The surface covered by the binder consisted of two helical stretches and their neighbouring loops on the nucleotide-binding protein Ajs_2750 from Acidovorax sp. Each stretch presented a phenylalanine among polar and charged residues. All structures and outcomes reported here were computed from a model, and none was verified by measurement.

Target sequence: MPSFDTVCEANFVEVKNAVENTAKEIGTRFDFKGTSAAVELKDKEITLYGDADFQLQQVEDILRNKLTKRNVDVRFLDAQKPQKIGGDKLKQVVKVKNGIDSEQAKKIQRLIKDSKLKLQAAIQEDKVRVTGAKRDDLQAAMALIRKDIADLPLTFDNFRD

Starting minibinder, 65 residues: SAEEAAREIRRLAAQIRELLKRFPDGPNKRVIEQMVRKGAQNPGWEPEWLREALRRLRKTLREAQ

Predicted complex (target, then binder):
């Protein structure tokens, strides 16, 4: 029976490359010289540093631009509240979404159920498999998921007949 | 051109300085002041960076009202 997987898979190779390019731009821009502006990636978590909220936003904008150039959807980023770390310096953790959690998986299941399409949605660890007899229904489901779950960078793979 | 970029940098810096007169004292104002000063003194700086700063500064001032 035809099926596809709904996934939220971050490309950490490209994330790492974007973080490195962000760090390079910070290191070369004269407006950042003598400031705490910085970015790092450790254990699949991004950390931003700056002397003020304004500067944290500058660093994040550079990061978003580098991610976009590498075709990494910025919706993978989950920026946390900035924290003071002494000396009028700030840090901000930016988590990178990876996988579909159970709340969002159930939301996808409900969306498929409420669609009245002859489809089934099964939660499989960190992904959601949608199964049905008609390819047109599967195509409609993909469009519906993209539209209604707009806050996640969802993609579809593992197509089967 | 380089002359057009330099003129735009000066124009944007002036606009940012005028808005900073209304901005609260603190780390954000200090960072923006340093950014504008360094940018005006550096030929490698891009006008787009100042346009971003101006847009954010205007948004911040609007939200504080």
């Amino acid at each position: 029976m035809p099926s596809f997987d709904t996934v939220c898979e971050a490309n950490f190779v490209e994330v790492k490359n974007a973080v490195e390019n962000t760090a390079k731009e910070i290191g070369t821009r004269f407006d950042f010289k003598g400031t705490s502006a910085a970015v790092e990636l450790k254990d699949k978590e991004i950390t931003l540093y700056g002397d003020a909220d304004f500067q944290l936003q500058q660093v994040e904008d550079i990061l978003r631009n580098k991610l976009t150039k590498r075709n990494v959807d910025v919706r993978f980023l989950d920026a946390q509240k900035p924290q003071k770390i002494g000396g009028d310096k700030l840090k901000q953790v930016v988590k990178v979404k990876n996988g579909i959690d159970s709340e969002q998986a159930k939301k996808i299941q409900r969306l498929i159920k409420d669609s009245k399409l002859k489809l089934q949605a099964a939660i499989q660890e960190d992904k959601v498999r949608v199964t049905g007899a008609k390819r047109d229904d599967l195509q409609a489901a993909m469009a519906l998921i993209r539209k209604d779950i707009a806050d996640l960078p969802l993609t579809f793979d593992n197509f089967r007949d | 051109s380089a002359e057009e970029a330099a003129r735009e940098i000066r124009r944007l810096a002036a606009q940012i300085r005028e808005l900073l007169k209304r901005f609260p004292d603190g780390p954000n104002k200090r960072v923006i002041e340093q950014m504008v000063r360094k940018g005006a003194q550096n030929p490698g700086w891009e006008p787009e960076w100042l346009r971003e700063a101006l847009r954010r500064l205007r948004k911040t001032l609007r939200e504080a009202q």

Trial 1 changed N to M at position 28, in the binder's second helix, where asparagine lay against target A52 and F54 and hydrogen-bonded to the backbone of D53 and F54. The predicted effect was to weaken binding greatly. The variant could not be placed reliably on the target, plausibly because methionine has no amide to make those bonds.

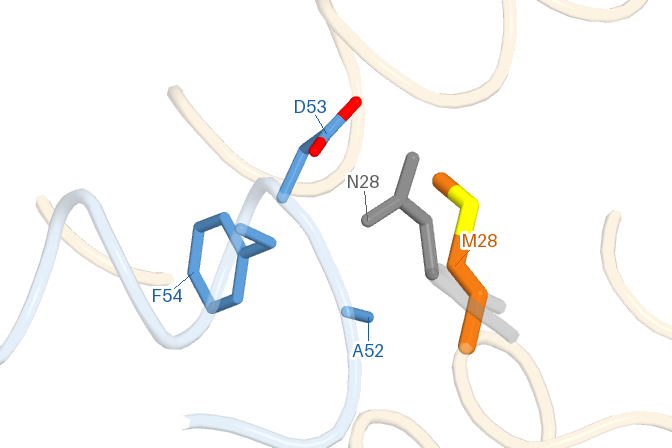
N to M at position 28 beside target A52, D53 and F54, with the old side chain gray, the new one orange and target residues blue. Each close-up shows one of several predicted models, with close polar atoms joined by dashes; the description keeps to bonds found in a majority of the models.

Trial 2 changed R to Q at position 56, in the third helix. Arginine touched target F54, hydrogen-bonded to Q57 and formed a salt bridge with D61. The target was predicted to find this variant an essentially unchanged partner, and the edit was not kept. Glutamine retained only the F54 contact, suggesting that arginine's polar links added little net benefit.

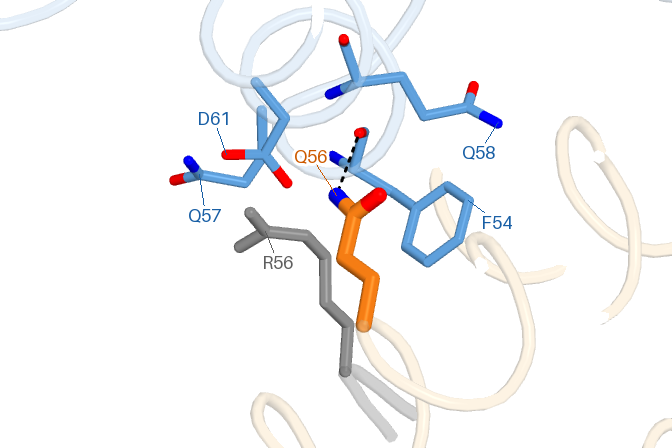
R to Q at position 56, with target F54, Q57, Q58 and D61.

Trial 3 changed M to V at position 35, where methionine reached from the second helix to target F54. Predicted affinity worsened. No dependable bound arrangement emerged, but valine is shorter and less suited to a helix, and either property could have contributed.

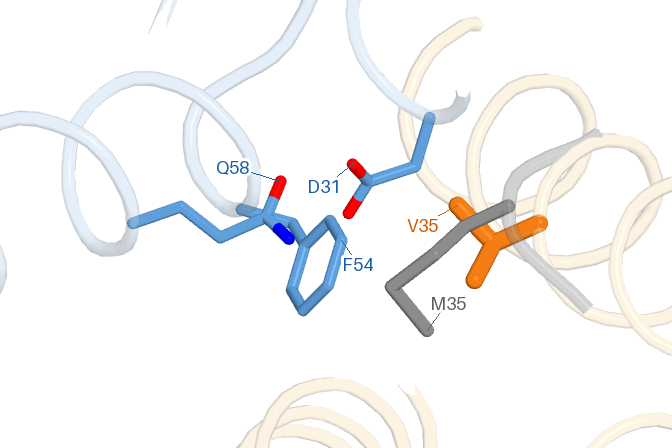
M to V at position 35, with target D31, F54 and Q58.

Trial 4 changed N to L at position 28, replacing the amide bonded to the backbone of target D53 and F54. The computed effect was to weaken binding sharply. The binder's placement was uncertain. Leucine is close to asparagine in size, so the missing hydrogen bonds were the likely cause.

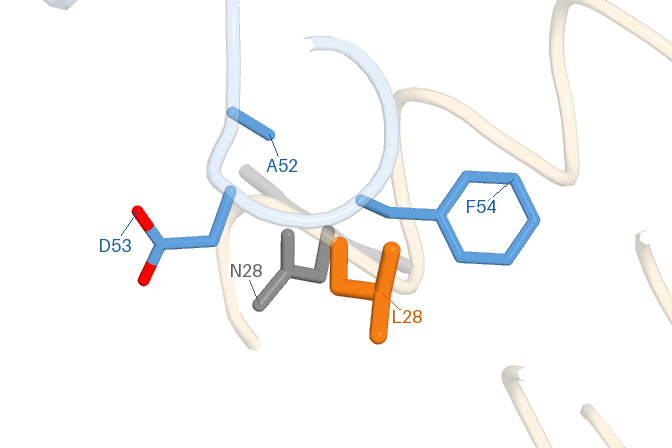
N to L at position 28, laid onto the earlier design's pose, with target A52, D53 and F54.

Trial 5 changed N to A at position 42, a loop residue resting on target F30. The modelled binder was about as tight a partner as before, and the start remained the running best. Alanine still touched F30, so the amide appeared dispensable. Elsewhere, binder R56 lost its hydrogen bond to target Q57.

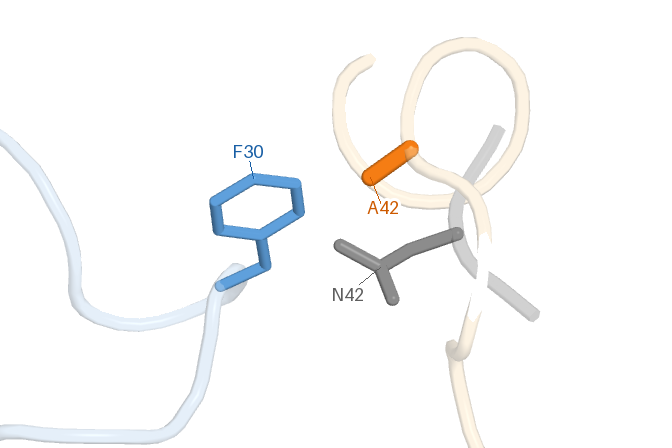
N to A at position 42, with target F30.

Trial 6 changed K to R at position 38, in the second helix. Lysine lay along target F30 and D31 and hydrogen-bonded to the K33 backbone. Predicted affinity was roughly maintained, and lysine stayed. Arginine kept the bond without the packing, and binder M35 lost contact with target F54. The preserved bond may have been sufficient.

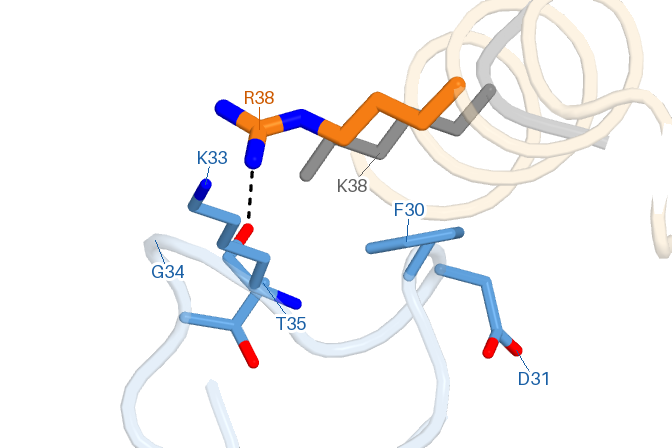
K to R at position 38, with target F30, D31, K33, G34 and T35.

Trial 7 changed A to E at position 40, a second-helix site with no consistent target contact. The edit strengthened predicted binding, and the variant became the running best. Glutamate made no lasting contact either, so the interface did not explain the gain.

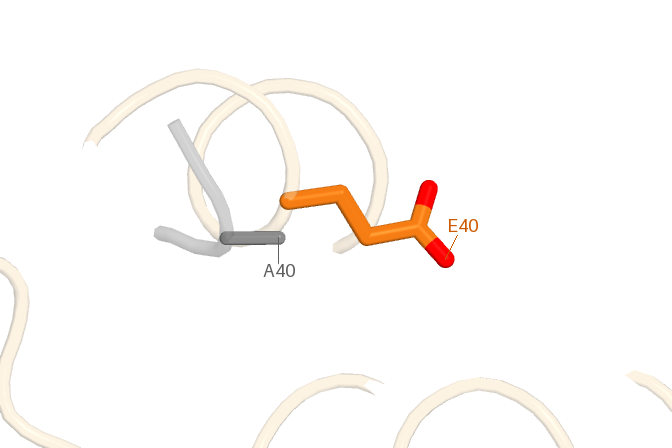
A to E at position 40, with no target residue near enough to draw.

Trial 8, on the design carrying E40, changed N to I at position 42, next to target F30. The target was expected to find it much the same partner, and it was set aside. Isoleucine also touched F30, and its added hydrophobic bulk apparently offered no advantage.

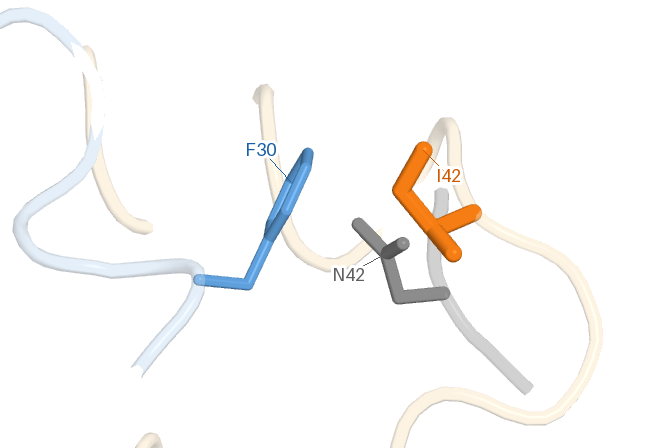
N to I at position 42, with target F30.

Trial 9 changed W to N at position 49, where the third-helix tryptophan leaned on target R29 and D31. Computed affinity held about level, and tryptophan was retained. Asparagine only grazed R29, and binder M35 lost contact with target F54, suggesting that neither the large ring nor that contact was essential.

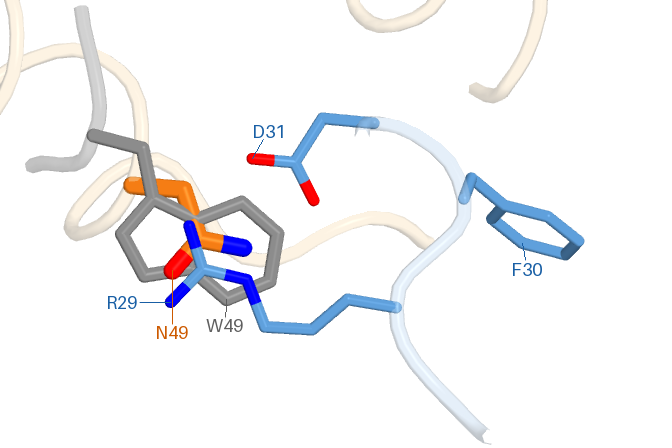
W to N at position 49, with target R29, F30 and D31.

Trial 10 changed R to Y at position 56, replacing the arginine that engaged target F54, Q57 and D61. The predicted effect was to strengthen binding greatly, and the edit joined E40 in the running best. Tyrosine touched only F54, probably making a favorable contact between aromatic rings. Binder E52 may also have contributed: it gained a hydrogen bond to target Q58 and now lay near the like charge of D31 instead of D61.

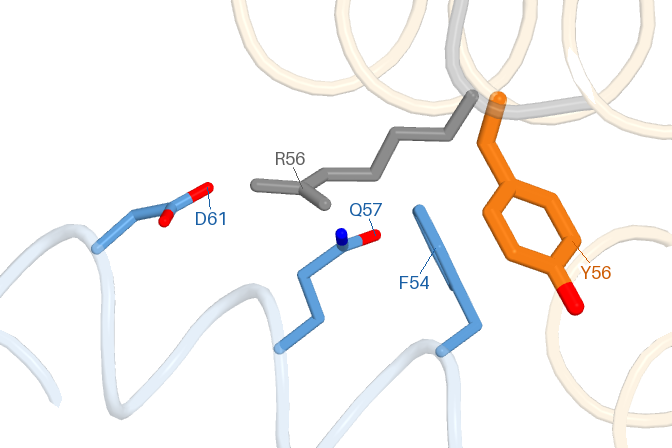
R to Y at position 56, with target F54, Q57 and D61.

Trial 11 changed I to V at position 32, where isoleucine in the second helix pressed against target F54. The modelled binder became a looser partner. Valine still reached F54 but, being one carbon smaller, probably filled the space beside the ring less well.

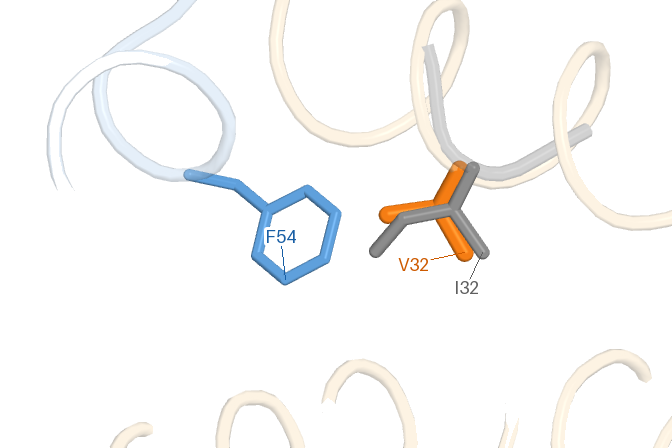
I to V at position 32, with target F54.

Trial 12 repeated N to L at position 28, now alongside E40 and Y56. Asparagine here touched target A52 and bonded to the D53 and F54 backbone. Predicted affinity worsened. Leucine kept the A52 contact, which binder P27 lost, but made neither hydrogen bond, again pointing to a need for the amide.

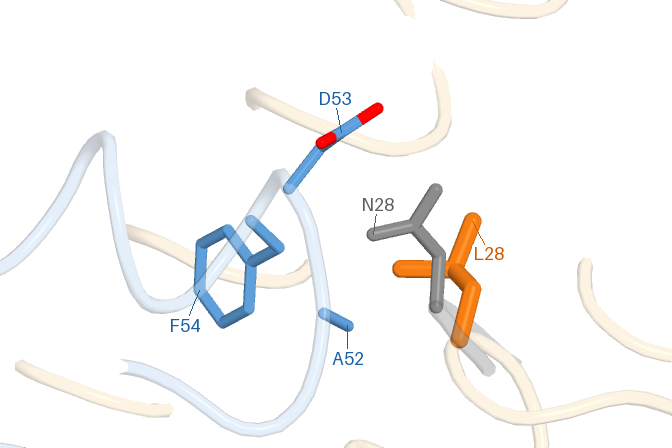
N to L at position 28, with target A52, D53 and F54.

Trial 13 changed Y to Q at position 56, removing the ring that lay on target F54. The computed effect was to weaken binding greatly. Glutamine still touched F54, but binder E52 lost its bond to target Q58, and binder R30 its salt bridge to target D88. New packing by binder N28, V31 and L57 apparently could not replace these links and the ring.

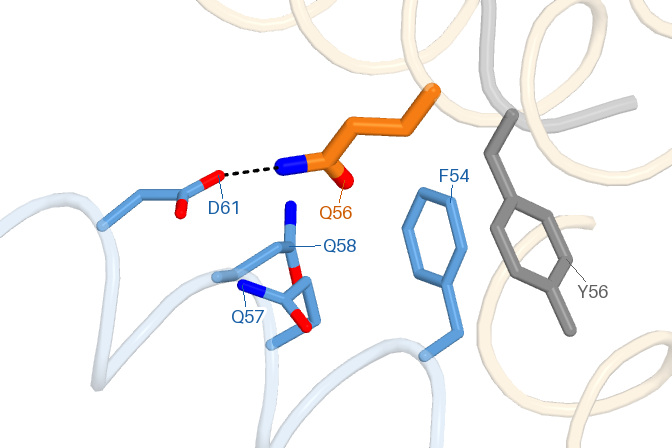
Y to Q at position 56, with target F54, Q57, Q58 and D61.

Trial 14 changed N to V at position 28, the residue bonded to the backbone of target D53 and F54. The target was predicted to find this variant a looser partner. Valine touched target A52 without forming either bond. As with methionine and leucine, a nonpolar side chain seemed a poor match for exposed backbone at the start of a helix.

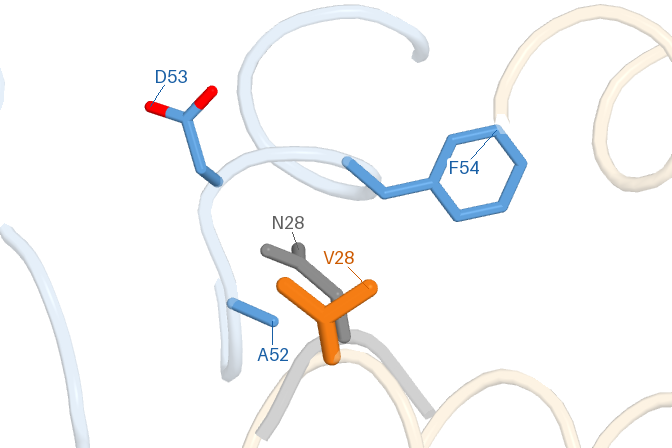
N to V at position 28, with target A52, D53 and F54.

Trial 15 changed W to F at position 45, a loop residue in contact with target F30. Predicted affinity improved, and the edit entered the running best. Phenylalanine touched both F30 and D31 of the target, and binder W49 gained a contact with F30. The smaller ring may have let both aromatic side chains settle closer.

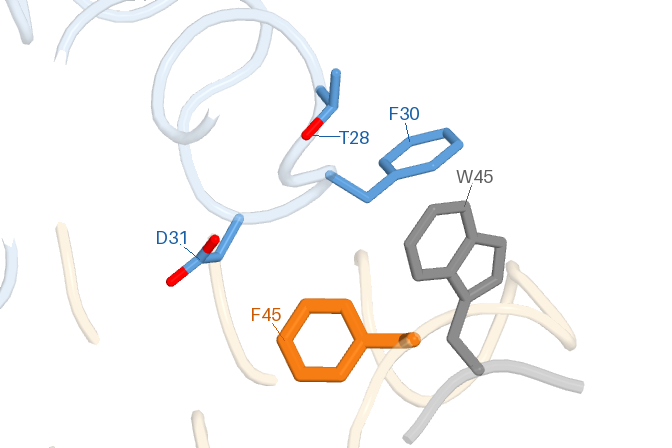
W to F at position 45, with target T28, F30 and D31.

Trial 16 repeated Y to Q at position 56 on the design carrying F45, where tyrosine still rested on target F54. The edit weakened predicted binding. Glutamine touched target F54 and Q57 and hydrogen-bonded to the F54 backbone, while second-helix contacts shifted and binder M35 left F54. The added bond seemed to be worth less than the aromatic packing.

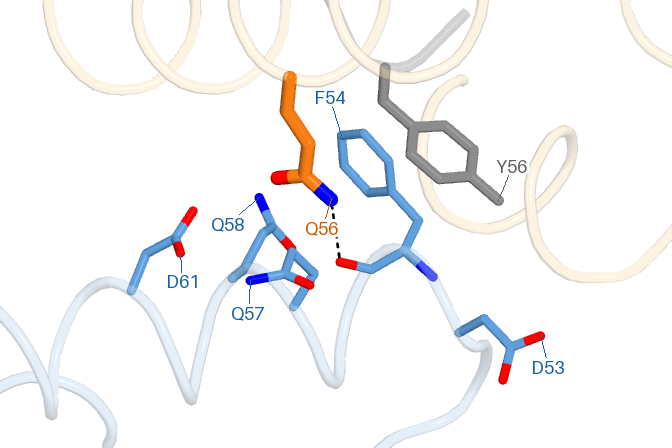
Y to Q at position 56, with target D53, F54, Q57, Q58 and D61.

The best design overall came from trial 15 and combined A to E at position 40, W to F at position 45 and R to Y at position 56. It was predicted to bind far better than the start, with a confidently modelled interface.

Final sequence: SAEEAAREIRRLAAQIRELLKRFPDGPNKRVIEQMVRKGEQNPGFEPEWLREALRYLRKTLREAQ

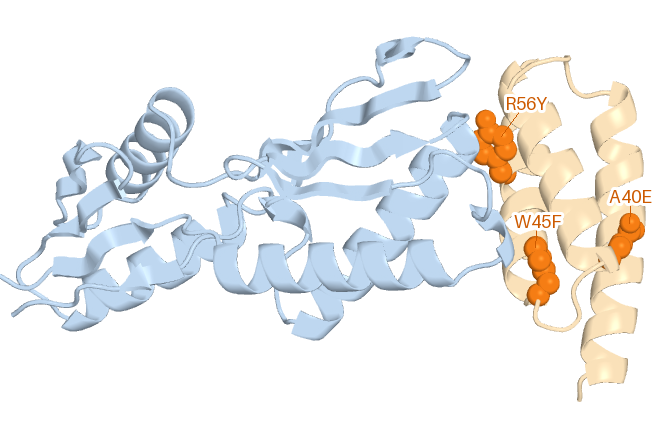
The whole final complex, with the target pale blue, the binder pale orange and side chains that differ from the start as orange spheres.

The predictions favored a binder built around target F54, with tyrosine at position 56, isoleucine at 32 and methionine at 35 against that residue, and asparagine at 28 bonded to the D53 and F54 backbone. At target F30 and D31, they preferred phenylalanine to tryptophan at binder position 45 and tolerated the replacements tried at 38, 42 and 49. They also favored glutamate at binder position 40, for no reason evident in the contacts. The edits to avoid, on these predictions, were nonpolar side chains at 28, shortening to valine at 32 or 35, and trading the ring at 56 for a flexible polar side chain, even one that made more contacts.